The binder, an antibody Fv, covers a patch of loops on protein E6 from Dyokappapapillomavirus, flanked by a helix and by strand residues with aromatic side chains. This surface offers both nonpolar groups to pack against and exposed backbone for hydrogen bonding.

Target sequence: MEGYPKTIAQLAAHSNFADSHLLLPCIFCGDFLTAADVIHFDTAPLTLLWRFGFPYACCIRCCNYAGMLEAYRYFQGLIPAAWVEQITGLSLLQLDVRCVTCLRRCSLGDKLSVLWRSSDFFVVRNRLKTVCQICGDAWSAAHSS

Starting binder: VH: QVQLKESGPGLVAPSQSLSITCTVSGFPLFLFKVNWVRQPPGKGLEWLGMIRSDGSTSYNSALKSRLSISKDNSKSQVFLKMNSLHTDDTARYYCAREHARRLDYWGQGTTLTVSS VL: DIQMTQSPASLSASVGETVTITCRASGNIYNQLAWYQQKQGKSPQLLVYYASYLEDGVPSRFSGSGSGTQYSLKINSLQPEDFGSYYCQHADDYSITFGGGTKLEIK

Modelled complex:
Amino acid sequence: MEGYPKTIAQLAAHSNFADSHLLLPCIFCGDFLTAADVIHFDTAPLTLLWRFGFPYACCIRCCNYAGMLEAYRYFQGLIPAAWVEQITGLSLLQLDVRCVTCLRRCSLGDKLSVLWRSSDFFVVRNRLKTVCQICGDAWSAAHSS
Amino acid sequence: QVQLKESGPGLVAPSQSLSITCTVSGFPLFLFKVNWVRQPPGKGLEWLGMIRSDGSTSYNSALKSRLSISKDNSKSQVFLKMNSLHTDDTARYYCAREHARRLDYWGQGTTLTVSS
Amino acid sequence: DIQMTQSPASLSASVGETVTITCRASGNIYNQLAWYQQKQGKSPQLLVYYASYLEDGVPSRFSGSGSGTQYSLKINSLQPEDFGSYYCQHADDYSITFGGGTKLEIK
Repeated sequence: MEGYPKTIAQLAAHSNFADSHLLLPCIFCGDFLTAADVIHFDTAPLTLLWRFGFPYACCIRCCNYAGMLEAYRYFQGLIPAAWVEQITGLSLLQLDVRCVTCLRRCSLGDKLSVLWRSSDFFVVRNRLKTVCQICGDAWSAAHSS
Repeated sequence: QVQLKESGPGLVAPSQSLSITCTVSGFPLFLFKVNWVRQPPGKGLEWLGMIRSDGSTSYNSALKSRLSISKDNSKSQVFLKMNSLHTDDTARYYCAREHARRLDYWGQGTTLTVSS
Repeated sequence: DIQMTQSPASLSASVGETVTITCRASGNIYNQLAWYQQKQGKSPQLLVYYASYLEDGVPSRFSGSGSGTQYSLKINSLQPEDFGSYYCQHADDYSITFGGGTKLEIK
């Protein structure tokens, strides 16, 4: 496990041969990742899962499912954004927060958005989560007019 | 604890239609492909068709005109319908989950006998 | 569609022997090949995927190999529980194709 590539980009660089037709499956549904899935996986970032030498990733659709299921099952409470620095002892910049739906690491802008809205961070499995601006915008677009 | 279980009529007359239900548990059906495979007595495996996560289907070209696969994600059920049965359709019918182009979980199968 | 030619159709062997079953594809399938074992009266069980990877729980005496159009399943040191039928399988996004099967019988 220690020597295996952790990102898809690392896997591609590690697998240096011309006749490779590596199709990278989602660990959950088994569908092969699209180009959009690959970009999302590495920019989130997420880490490849290796099972007996075979690599698996996660497609966007299954990230959404897994993230929402995790939040549903392991929700622990809310921390007001106004108090989060005092409670954790870390600045907003330092806080590691992931999106509950797409699992992407939230930017400072995503975290500031929670503060500006006077909203709360979710606590799920002892970790902070929120809905990133990208997922929030996508939800708003899907449910408007 | 992924499970698939087929249920069907057992005995059907020629020219009639077959309906078999595959009930699944332990995985969210709306994310997975499910395949139907049959096996005549003493013979090999024959792929019939698949239904994808989005509900689209593909069929064995030799049987396509007689086959229909559908599903109900809310009931975790996949359905196989076959019309115009012949005695050659006598077989054990399986449903199986597909993961990365392999069938990792199979139902126990249900036997269909087509006899006058 | 890709066609799979599996050989031999039947094979007799004794416990402790090593056997090899082969599968030839009508075109390059890029290691997208699986092997299944089916014991009498049971459903098929996945043994090998992507030509050479063992499914979890499968004994290491099974091994898959091959590339391009030629693939093999090798069973070292046969055990009594290994007798039954074996199938190769290819799939793409639109279809699944099985080989004709190999019946492995005790001598």

All structures and effects on binding described here are estimates from structure prediction, not measurements. Binder residues carry the prefix H: (heavy chain) or L: (light chain), target residues carry none, and numbering is sequential along each chain. Each mutant is made from the parent, the best design so far.

At the start, CDR-H1 lies against the helical residues Arg61, Cys62 and Tyr65. CDR-H3 covers the loop from Pro25 to Phe32 and reaches Tyr56, while the light chain meets His21 and the stretch from Phe52 to Phe54.

## Mutant 1: H:F32G

With H:F32G included, the binder is predicted to outbind the parent. In CDR-H1, H:Phe32 rests against Phe28 and Cys29, whereas glycine makes no lasting contact. H:Ala100 gains packing against the target's Phe32, but H:His99 loses its backbone hydrogen bonds and its contact with Cys29. These contacts do not explain the gain. The mutant becomes the parent.

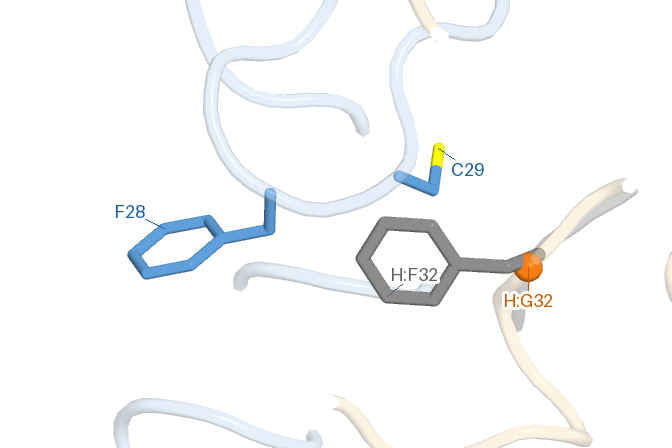
H:F32G beside Phe28 and Cys29, with the old side chain in gray, the new residue in orange and target residues in blue. Throughout, dashed lines are the polar contacts of just the one model drawn; the description keeps to bonds found in a majority of the models.

## Mutant 2: L:Y50W

For the L:Y50W mutant, the predicted strength of binding shrinks sharply. L:Tyr50, in CDR-L2, sits against Leu22 and Phe54. With tryptophan there, the binder cannot be placed reliably on the target, perhaps because the larger ring does not fit this spot. Tyrosine stays.

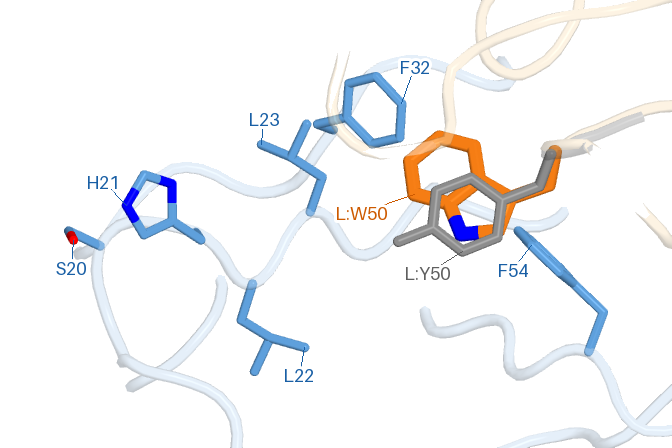
L:Y50W among target residues including His21, Leu22, Phe32 and Phe54.

## Mutant 3: H:H99Y

The computed outcome for H:H99Y, relative to the parent, is a gain in binding. In CDR-H3, histidine touches only Ile27 and Gly30. Tyrosine keeps both contacts, adds Cys29 and Tyr56, and hydrogen bonds to the backbone of Cys26 and Ile27. Its longer, hydroxyl-tipped side chain seems well suited to a loop that presents both nonpolar surface and backbone. The change is carried forward.

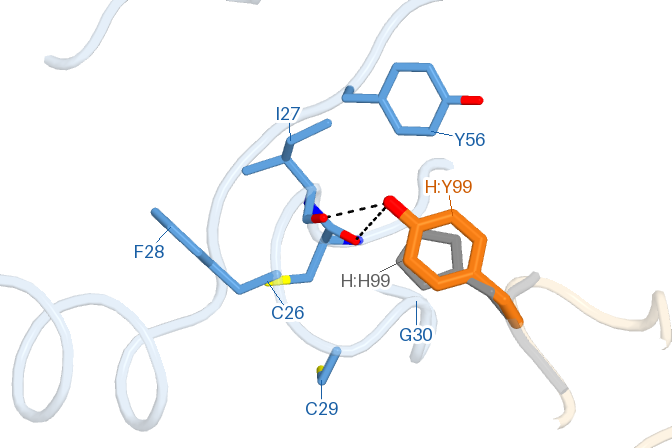
H:H99Y with the target loop from Cys26 to Gly30, and Tyr56.

## Mutant 4: H:S58A + H:Y99H

If the binder is changed by H:S58A + H:Y99H, it is expected to bind less strongly. Neither serine nor alanine at H:58, in CDR-H2, engages the target. Restoring histidine at H:99 removes the tyrosine's hydrogen bonds and leaves only the Gly30 contact. Because mutant 3 isolates this position, the reversal is the likely cause. The parent is retained.

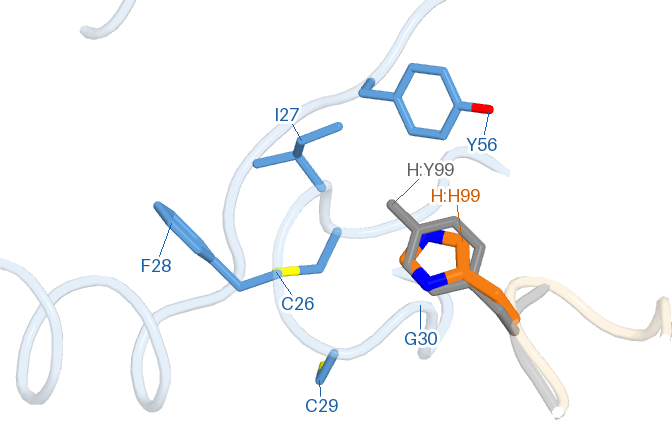
H:Y99H with Tyr56 and target residues Cys26 to Gly30.

## Mutant 5: H:G32F + L:I96W

H:G32F + L:I96W is expected to improve binding. The restored phenylalanine again meets Phe28 and Cys29, while L:96, in CDR-L3, has no stable target contact before or after. H:Lys33 gains a salt bridge to Asp31, and H:Ala100 trades packing against Pro25 for Gly30. Neither change can be credited alone. Since removing this phenylalanine was favorable earlier, its value may depend on its surroundings, or the tryptophan may help indirectly. Both changes enter the parent.

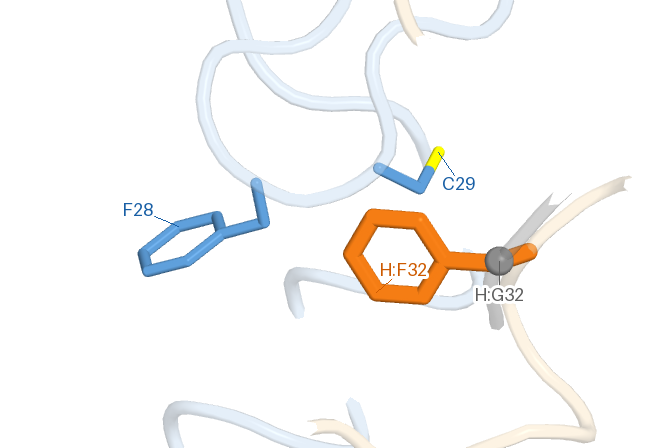
H:G32F next to the target's Phe28 and Cys29.

## Mutant 6: H:R102L

Set against the parent, the H:R102L mutant is predicted to bind far more weakly. This CDR-H3 arginine only grazes Tyr56 in the parent, yet leucine leaves the complex without a dependable modelled arrangement. So slight a contact does not explain so large a loss; arginine's charge or hydrogen bonding may help organize the loop. The change is dropped.

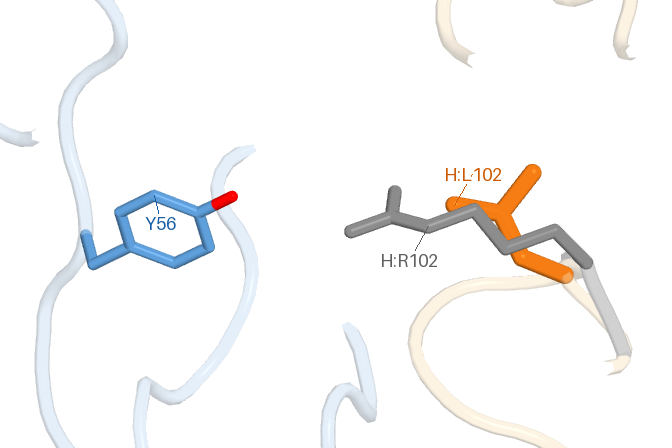
H:R102L near Tyr56, with the mutant superimposed on the parent's pose.

## Mutant 7: L:D56E

With L:D56E in place, the binder is predicted to track the parent closely. The CDR-L2 aspartate just brushes Phe52, and glutamate makes no persistent contact. The charge is conserved and little contact is at stake, which plausibly accounts for the indifference. The parent stands.

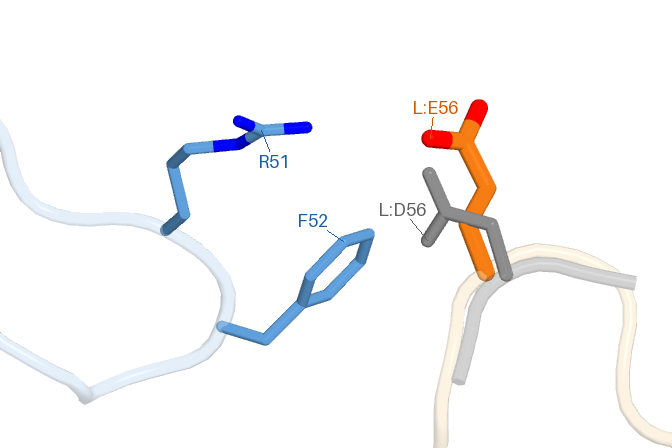
L:D56E near the target's Arg51 and Phe52.

## Mutant 8: L:E55A + L:D56E

For the L:E55A + L:D56E mutant, the computed strength of binding persists. Position L:55, also in CDR-L2, holds no contact as glutamate or alanine, and L:Glu56 again fails to settle against Phe52. The charge at L:55 appears dispensable here. Neither change is kept.

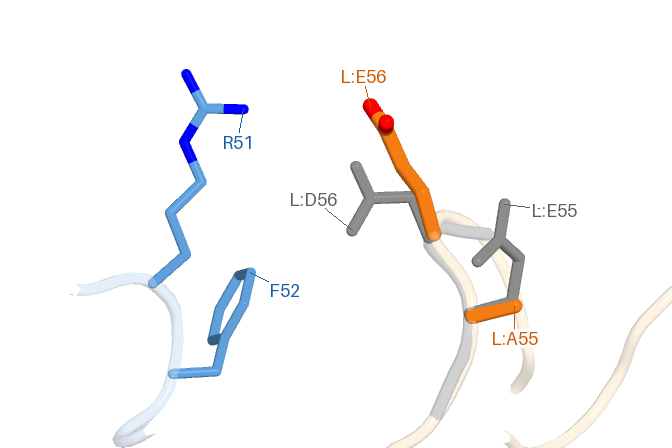
L:E55A + L:D56E, shown with Arg51 and Phe52.

## Mutant 9: H:E98I + L:D56E

Compared with the parent, the predicted outcome for H:E98I + L:D56E is a gain. At H:98, in CDR-H3, glutamate and isoleucine both merely skim Cys29. This time, however, L:Glu56 packs against Phe52, while H:Ala100 regains Pro25 and the framework residue L:Tyr49 regains Phe54.

L:D56E alone is neutral, so the improvement points to H:E98I, by itself or in combination. Replacing a charge with a branched nonpolar group may help the neighboring loops seat on the target. Both changes are carried forward.

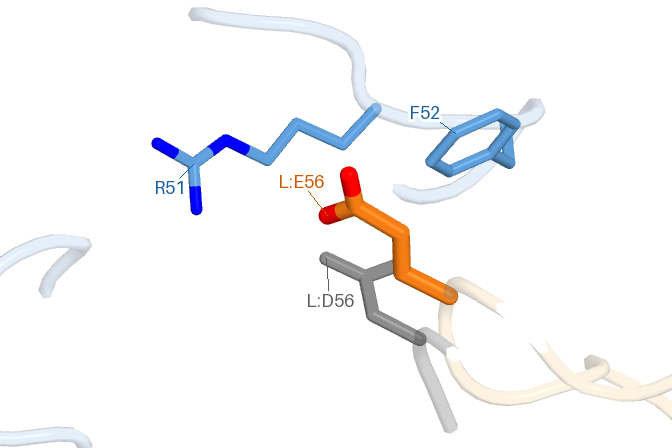
The L:D56E change of this pair, with Arg51 and Phe52.

## Mutant 10: L:Y30L

If the binder carries L:Y30L, it is predicted to bind about as strongly as the parent. Tyrosine and leucine at this CDR-L1 position both lie against His21, suggesting that the contact needs neither an aromatic ring nor a hydroxyl. The parent keeps its tyrosine.

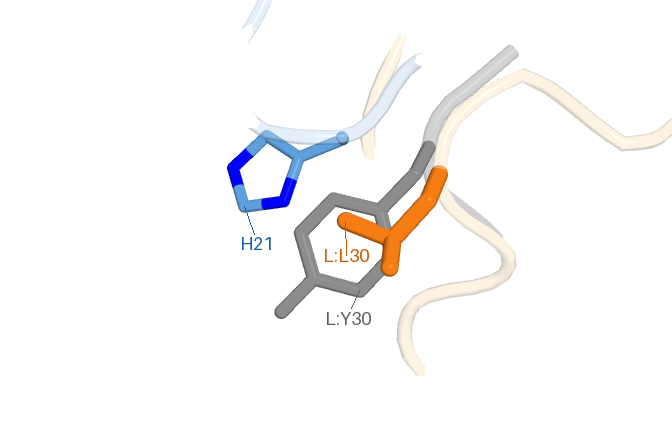
L:Y30L beside the target's His21.

## Mutant 11: H:L31M + L:Y50M

H:L31M + L:Y50M is expected to weaken binding. In CDR-H1, H:Met31 preserves leucine's contacts with Arg61, Cys62 and Tyr65 and adds a hydrogen bond from its backbone to Arg61. L:Met50 retains Phe54 but loses Leu22, along with the hydrogen bond that the parent's tyrosine now makes to Asp19. The light-chain losses offer a plausible explanation, although neither change is tested alone. Both are discarded.

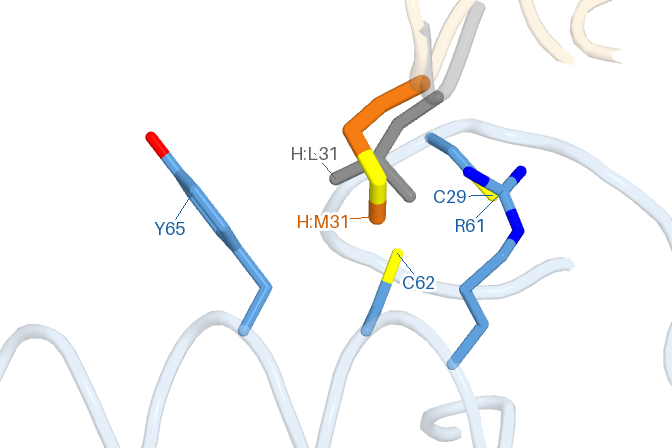
H:L31M with Cys29, Arg61, Cys62 and Tyr65.

## Mutant 12: H:L31T + H:S53D

Between the H:L31T + H:S53D mutant and the parent, the mutant is the weaker predicted binder. The smaller threonine keeps Arg61 and gains a backbone hydrogen bond to it, but gives up Cys62 and Tyr65. In CDR-H2, H:Ser53 lightly touches Asp31 and Arg61; aspartate forms a salt bridge with Arg61 but also brings its negative charge close to Asp31. The bond from L:Tyr50 to Asp19 disappears too. Lost contacts, repulsion or both may outweigh the new salt bridge. The parent is unchanged.

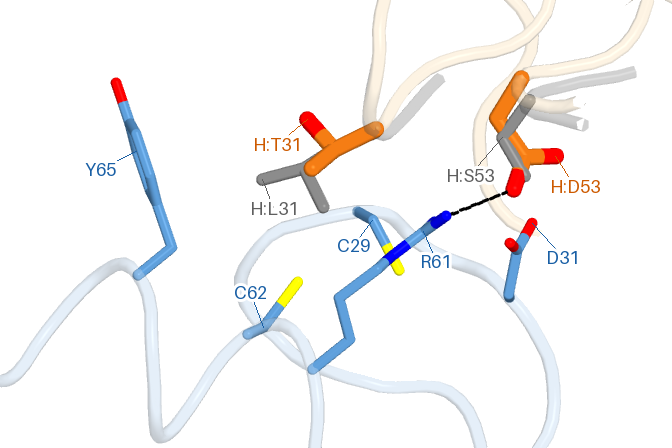
H:L31T + H:S53D with Cys29, Asp31, Arg61, Cys62 and Tyr65.

## Mutant 13: H:L31F

As long as H:L31F is included, the binder is expected to underperform the parent. Phenylalanine keeps Arg61 and Tyr65 and gains the backbone hydrogen bond to Arg61, but loses Cys62. H:Pro28 and H:Phe30 also part from Tyr65, and L:Tyr50 no longer bonds to Asp19. The bulky ring probably disturbs the fit of CDR-H1 against the helix. Leucine stays.

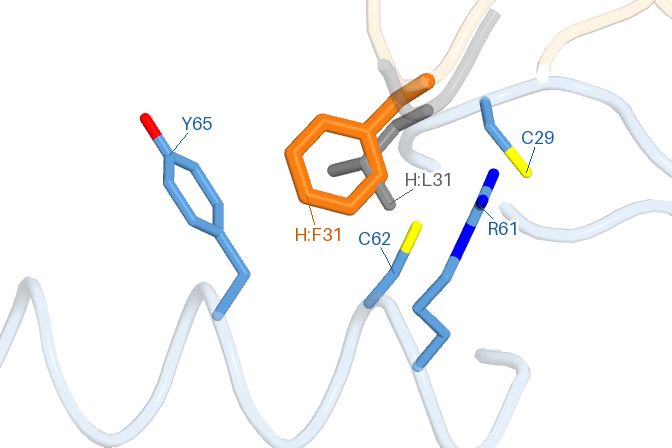
H:L31F beside Cys29 and the helical residues Arg61, Cys62 and Tyr65.

## Mutant 14: H:R102W

For the H:R102W mutant, the modelled strength of binding falls. In this parent the arginine hydrogen bonds to Tyr56, whereas tryptophan finds no stable partner. Elsewhere, H:Ala100 loses Pro25, L:Tyr50 its bond to Asp19, and L:Glu56 its contact with Phe52. Together with mutant 6, this suggests that arginine supports the wider interface in a way these hydrophobic residues cannot. The change is not kept.

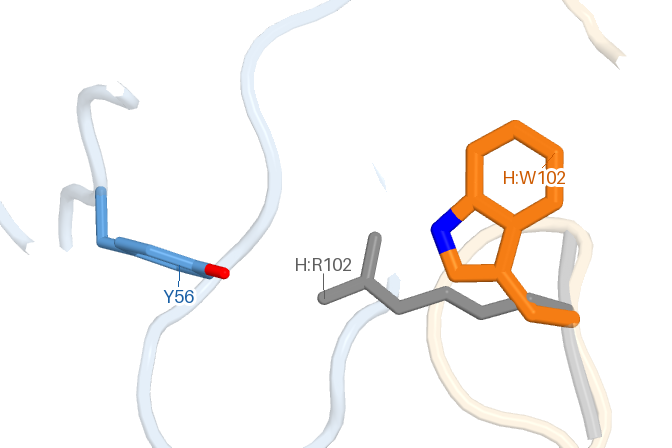
H:R102W next to the target's Tyr56.

## What the target wants

The best design is mutant 9, which differs from the start by H:E98I + H:H99Y + L:D56E + L:I96W and is predicted to bind far better.

Final binder: VH: QVQLKESGPGLVAPSQSLSITCTVSGFPLFLFKVNWVRQPPGKGLEWLGMIRSDGSTSYNSALKSRLSISKDNSKSQVFLKMNSLHTDDTARYYCARIYARRLDYWGQGTTLTVSS VL: DIQMTQSPASLSASVGETVTITCRASGNIYNQLAWYQQKQGKSPQLLVYYASYLEEGVPSRFSGSGSGTQYSLKINSLQPEDFGSYYCQHADDYSWTFGGGTKLEIK

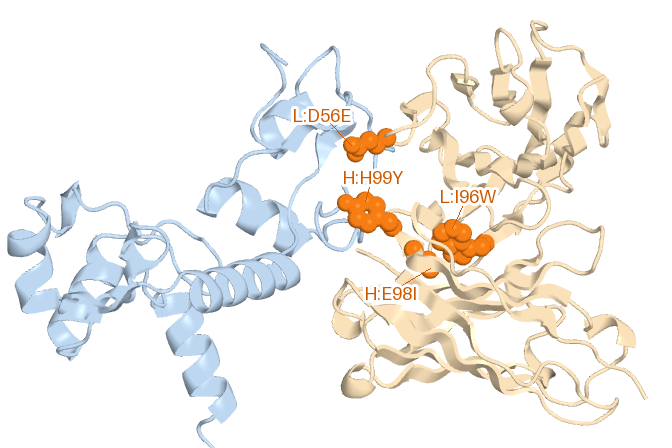
The whole final complex, with the target in pale blue, the binder in pale orange and side chains that differ from the start as orange spheres.

On the central target loop, the predictions favor tyrosine at H:99, which combines packing with hydrogen bonds to the backbone. H:Ala100, H:Arg101 and the salt bridge from H:Lys33 to Asp31 complete this part of the interface. On the flanks, they favor leucine at H:31 against the helix, arginine at H:102 beside Tyr56, and tyrosine at L:50 to reach Asp19, Leu22 and Phe54.

Nonpolar H:Ile98 is favored alongside L:Glu56, and H:Phe32 and L:Trp96 are supported only as a pair. Positions L:30, L:55 and L:56 tolerate the changes tried. The predictions argue against tryptophan at L:50, phenylalanine at H:31 and hydrophobic replacements for H:Arg102. Less certainly, they also discourage a smaller residue at H:31, methionine at L:50 and a negative charge close to Asp31.